Side-chain substitutions in a minibinder against a phage tail protein

The target is a phage tail protein, or possibly one domain of it, and the binder is a three-helix protein of 77 residues.

Target sequence: MLKTKTVYQTDPNGLYLYPVEANELALAEGFFNVPYGAHEDQPPAAPAGFVVARIGGAWELAADYREVDLWLVESGESYVPGNEAVVDGVKVSYPGWGVLPAWLTQVEPTPSPAEASA

Starting binder: SSQLDKNQEKALAVLRRAGPESPLYDWIKGTMEEQIRNYDALLELAGGEDRAEIEEYRAIHERHLREFKAERERLKQ

Folding the sequences together gives this model.
């Protein structure tokens, strides 16, 4: 029987996705078929409204805003997680989870009369 | 094998949430392809009962890759 272990796959930003089985490599005893971005320590269970992400070499709970309506504070435009935004001349992006940056809000802005008429 | 299928359903759910044009598609597909390449390398070295077991796991992963690609195509409709 081949030795196997469960490893825990992340996305490019460290968000935990799902478990994966990895088999031991025949000529490299103690080494397993672990795909890139997977980790061997088990992530904690995430309560509703949270995800788990690999931050600083450890699993951390993080707030999940991926299905929450978000708006850019400066412009009032709706924001889709992952999109590039420009804030104070700097390109930024938010993956939809973790600490909500100051340039995003959950409160739908009311357009000013000047902006609405321009 | 039942655990492998549960893991595959989670990968499919991730794709459905992200959408067919998400860069996550190529990322996840690449991880599946990496594992299959490693099974091919193991098969060059394995014999006997180990070979049969590696072939079984490889077949499951190949089916999962095919299902993952097919799911992406379905989502594009």

The site spans strands and loops. Binder helix 1 lies over target Y18, P19 and E21. Helix 2 runs from target D11 past N33, P35 and Y36 to L25 and L27, while helix 3 meets target M1, L2 and N23. All structures and binding outcomes here are computed, not measured. Each design modifies the incumbent, the best design so far, and is compared with it.

1. K10I/A11S/Q35D alters two helix 1 residues resting on target Y18 and a helix 2 glutamine that hydrogen-bonds to target E21 and N33. The design ranks far lower, with no reliable binding geometry. Aspartate is shorter than glutamine and cannot donate side-chain hydrogen bonds, which may matter, although the three effects cannot be separated.

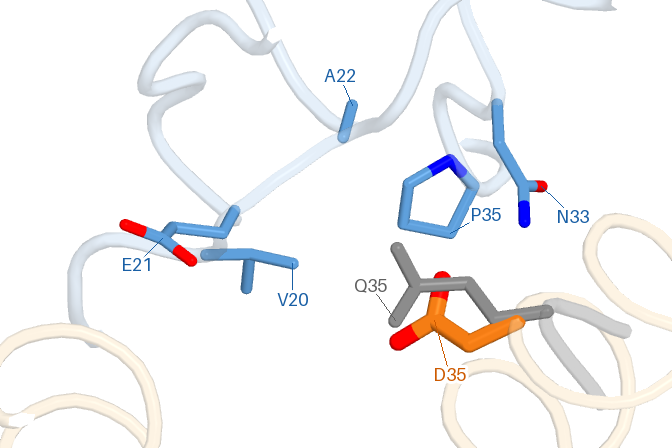
Q35D near target E21, N33 and P35, with the variant overlaid on the earlier pose; old side chains are gray, new ones orange and target residues blue. Dashes in these pictures mark polar contacts in a single prediction; a bond that most other predictions lack is treated as absent in the text.

2. K10L/V14F/R17F replaces the lysine on target Y18 and P19, the valine on target Y18, and an arginine that pairs with target E67 close to the like-charged R66. The set is predicted to weaken binding. Binder L10 keeps only the proline contact, F14 reaches target L17 as well as Y18, and F17 finds no lasting partner. Added hydrophobic bulk apparently fails to repay the lost contacts.

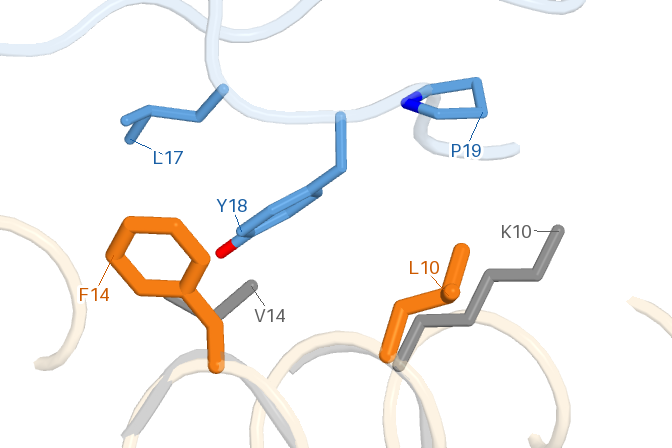
K10L and V14F beside target L17, Y18 and P19, with the old binder overlaid on the new pose.

3. L4E/Q8F/K10E/Q35K changes the leucine against target E21, a glutamine without steady contacts, and again the lysine on target Y18 and the glutamine bonded to target N33. It ranks much lower. Binder E4 now lies against another glutamate, F8 stays unengaged, and E10 loses target Y18. Binder K35 keeps only a bond to the target E21 backbone, and its neighbours T31 and E34 leave target P35. Charge repulsion and a loosened helix 2 may both contribute.

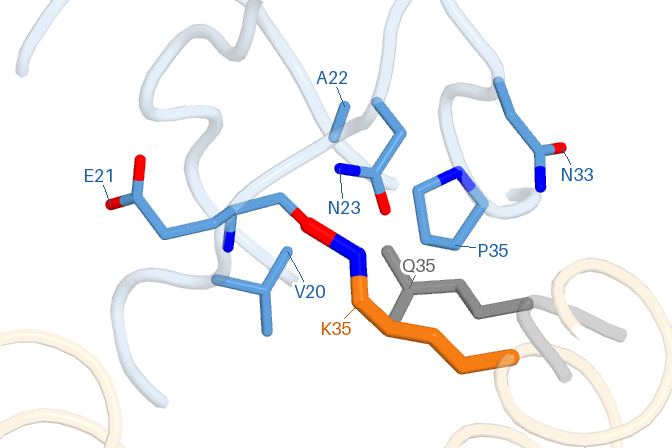
Q35K beside target E21, N33 and P35.

4. N7I replaces a helix 1 asparagine that lies on target P19 and hydrogen-bonds to its backbone. This substitution alone is predicted to weaken binding severely, and the model cannot place the binder with confidence. Isoleucine offers no hydrogen bond, so the position probably needs a polar group to satisfy the target's exposed backbone.

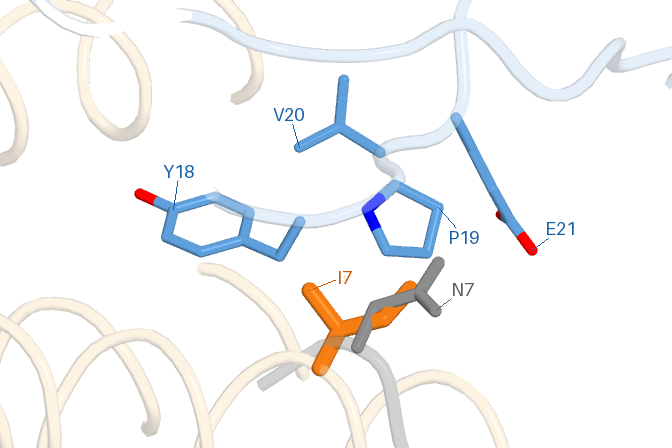
N7I with target Y18, P19, V20 and E21.

5. V14I/R17V/H61I changes the valine on target Y18, the arginine paired with target E67, and a helix 3 histidine that grazes target E21. The design falls far below the incumbent and yields no dependable complex. All three new residues are β-branched and favor helices only modestly, but no contacts are available to identify a cause.

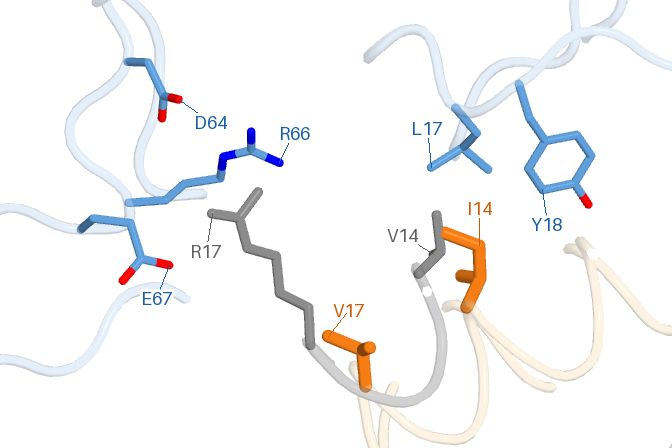
V14I and R17V with target L17, Y18, R66 and E67.

6. L42R/L45Q/E53Y/Y57H alters two helix 2 leucines on target L25 and L27, the glutamate holding target M1 and L2, and the tyrosine on target N23. Predicted binding is much weaker, and the binder's placement is uncertain. Polar residues facing the target's leucines plausibly spoil a hydrophobic patch, though the helix 3 substitutions could matter as much.

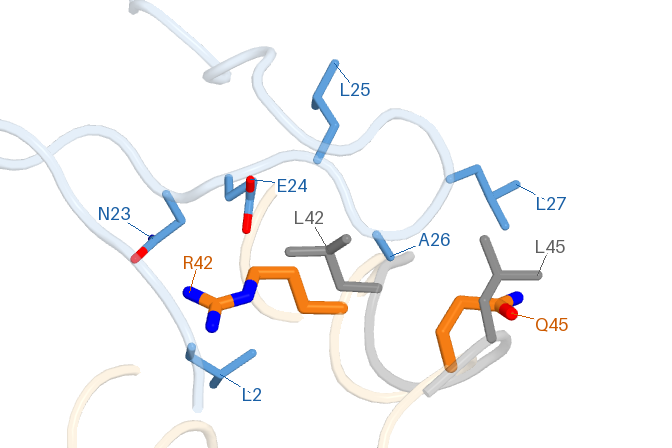
L42R and L45Q near target L25, A26 and L27.

7. N7Q/K10A/E34Q changes the asparagine bonded to target P19, the lysine on target Y18 and P19, and a glutamate that lies on target P35 and bonds to the Y36 backbone. The design ranks higher and becomes the incumbent. The longer binder Q7 reaches target V20 and bonds to the E21 backbone, A10 rests on target Y18, and Q34 keeps the glutamate's contacts without its charge. A better backbone bond or less negative charge near an acidic target could explain the gain, but no substitution is isolated.

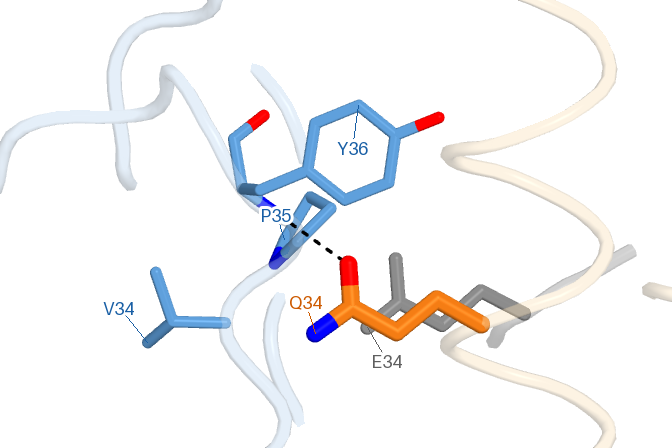
E34Q beside target V34, P35 and Y36.

8. L24Q replaces a helix 2 leucine lying against target D11. The ranking is essentially unchanged, and the incumbent stays. The glutamine adds a hydrogen bond to that aspartate, while binder Q35 loses its contacts with target N33. The changes may offset each other, or neither may count for much.

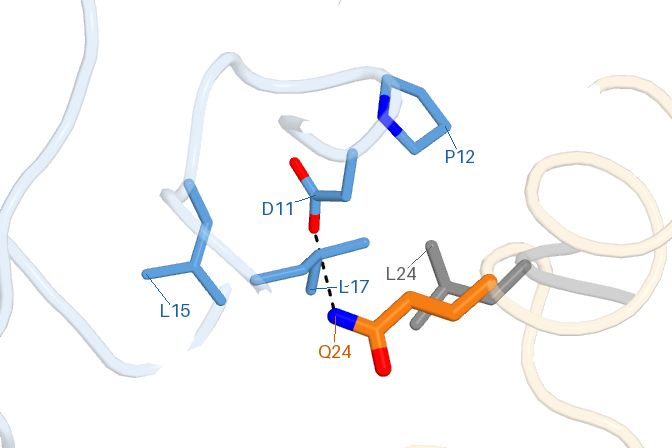
L24Q with target D11, P12, L15 and L17.

9. A11L enlarges a helix 1 alanine that sits against target Y18. It is predicted to weaken binding greatly. The leucine still touches the tyrosine, as binder I28 now does, but binder A10 loses it and Q7 picks up target P19. The likely reading is that a small residue lets the helix settle close to the ring, whereas leucine forces a poorer fit.

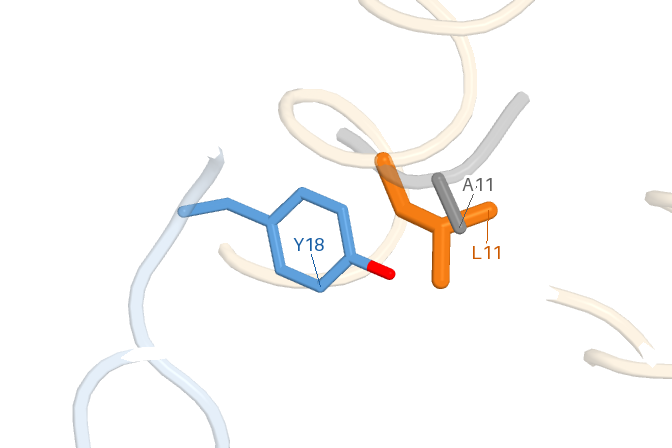
A11L against target Y18.

10. Q3M/I28V/Y39F changes a glutamine on target E21, the isoleucine on target L17, and a tyrosine hydrogen-bonded to target N23. The design ranks about level and is not carried forward. Binder M3 spreads across target P19, V20 and E21, but V28 makes only glancing contact, F39 loses the hydrogen bond, and Q35 releases target N33. Gains and losses may cancel.

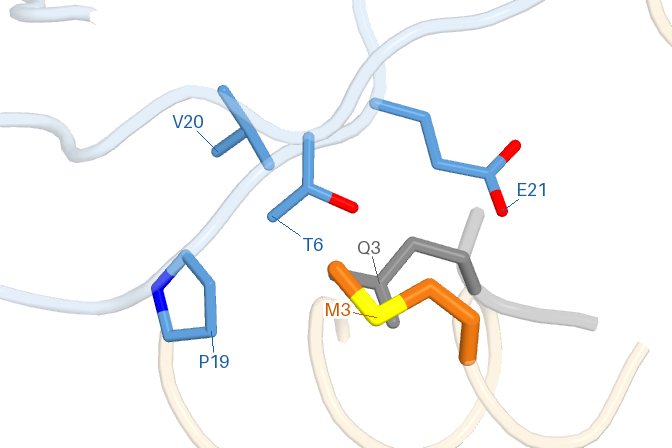
Q3M near target P19, V20 and E21.

11. V14I/D26N/Y57F alters the valine on target L17 and Y18, an aspartate brushing target Y36, and the tyrosine on target L2 and N23. Though chemically conservative, the set ranks far lower. Binder I14 keeps both partners, N26 has none, and F57 loses target N23. Binder Q7 and Q34 also lose their bonds to the target backbone, suggesting a shift across the interface. V14I is shared with design 5, which makes it suspect without proving it responsible.

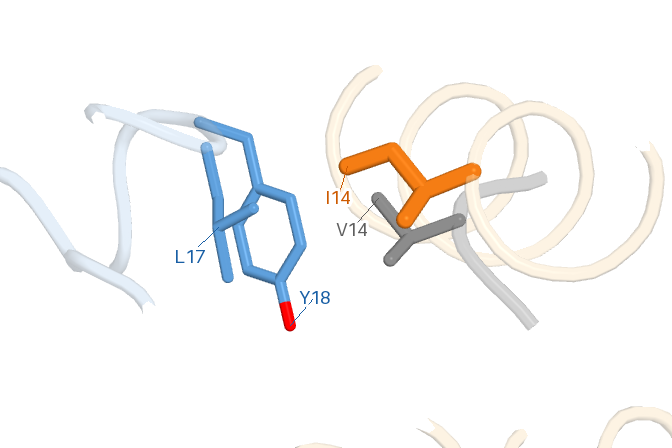
V14I against target L17 and Y18.

12. R17S removes the arginine that forms a salt bridge with target E67 beside R66. It is predicted to strengthen binding, and this design becomes the incumbent. The serine has no steady partner. Binder Y39, L42 and L45 gain contacts with target L2, N23 and A26, respectively, while T31 leaves target P35 and Q35 loses its bonds to target N33. The salt bridge seems dispensable, perhaps because nearby repulsion offsets it.

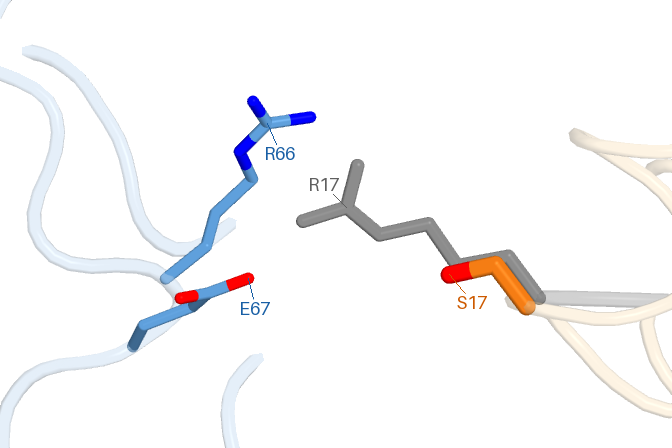
R17S with target R66 and E67.

13. Q8L/S17R/L24Q/L42F changes two helix 1 residues without steady contacts, the leucine against target D11, and the leucine now on target N23 and A26. The design ranks higher and takes over as incumbent. Binder F42 covers target L25, A26 and L27, Q24 bonds to target D11, R17 regains its salt bridge, and L8 remains unengaged. Binder Q35 recovers its bonds to target N33 but loses the one to E21. Since L24Q was neutral alone and removing the arginine helped, the ring's coverage of a hydrophobic loop is a plausible, though unisolated, source of the gain.

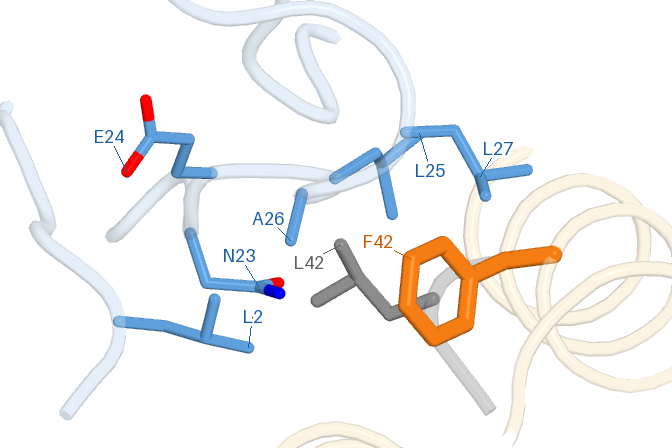
L42F beside target L25, A26 and L27.

14. Q35E exchanges the amide for a carboxylate in the residue that lies on target N33 and P35 and bonds to the N33 backbone. Predicted binding weakens sharply. The glutamate hardly meets either residue, binder T31 and Q34 leave target P35, and Q34 loses its bond to target Y36. Designs 8, 10 and 12 lost the N33 bonds without ranking lower, so placing a charge here is the likelier problem, consistent with the aspartate and lysine designs.

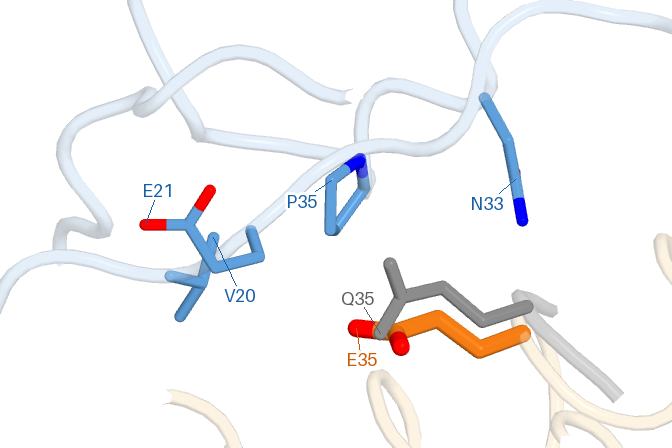
Q35E near target E21, N33 and P35.

15. Q7N/I28S/Q34S/Y57L shortens the two glutamines bonded to the backbone of target E21 and Y36, the isoleucine on target L17, and the tyrosine on target N23. The design ranks much lower, with no trustworthy docked arrangement. Reduced reach and packing across all three helices may be responsible. Asparagine was tolerated at position 7 in the starting binder, so it is unlikely to be the whole explanation.

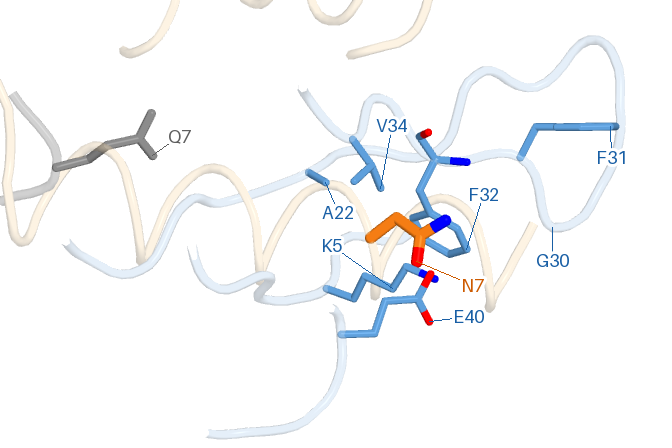
Q7N, with the variant overlaid on the earlier pose and target K5, A22, F31, F32 and V34 among the residues drawn.

16. A11V/I28W/G30M enlarges the alanine on target Y18, the isoleucine on target L17, and a glycine that skims target Y36. The set is predicted to weaken binding substantially, leaving the binding mode unresolved. Crowding around target L17 and Y18 would agree with the A11L result, although the methionine may also contribute.

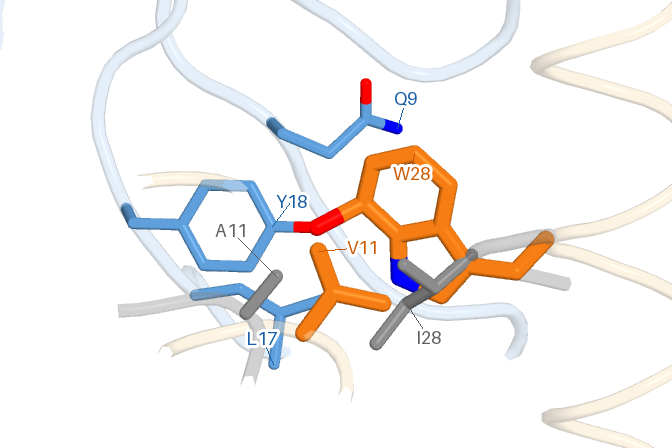
I28W and A11V near target Q9, L17 and Y18.

The best overall is design 13, which carries N7Q/Q8L/K10A/L24Q/E34Q/L42F relative to the start. It ranks far higher than the starting binder, and its interface is predicted with confidence.

Final binder: SSQLDKQLEAALAVLRRAGPESPQYDWIKGTMEQQIRNYDAFLELAGGEDRAEIEEYRAIHERHLREFKAERERLKQ

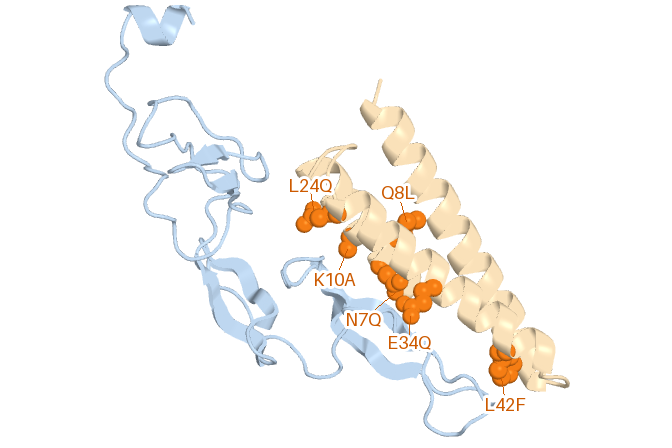
The final complex, with the target pale blue, the binder pale orange and side chains that differ from the start as orange spheres.

The predictions favor a binder that fits closely over target L17 and Y18, with alanine at position 11 and, less certainly, alanine at 10, valine at 14 and isoleucine at 28. They also favor neutral amides facing the target backbone: glutamine at 7 for target E21, at 34 for Y36 and at 35 for N33. Hydrophobic residues at 42 and 45, with phenylalanine at 42, suit the target loop from L25 to L27. Binder W27 against target D11, P12 and Y36, and N38 against target N33, also form part of the interface but were never varied. Binder E53 and Y57 hold the target's N-terminus and N23 and were changed only in combination, while positions 17 and 24 each accept more than one kind of side chain. The clearest things to avoid are a nonpolar residue such as isoleucine at 7, added bulk at 11 and a charge at 35.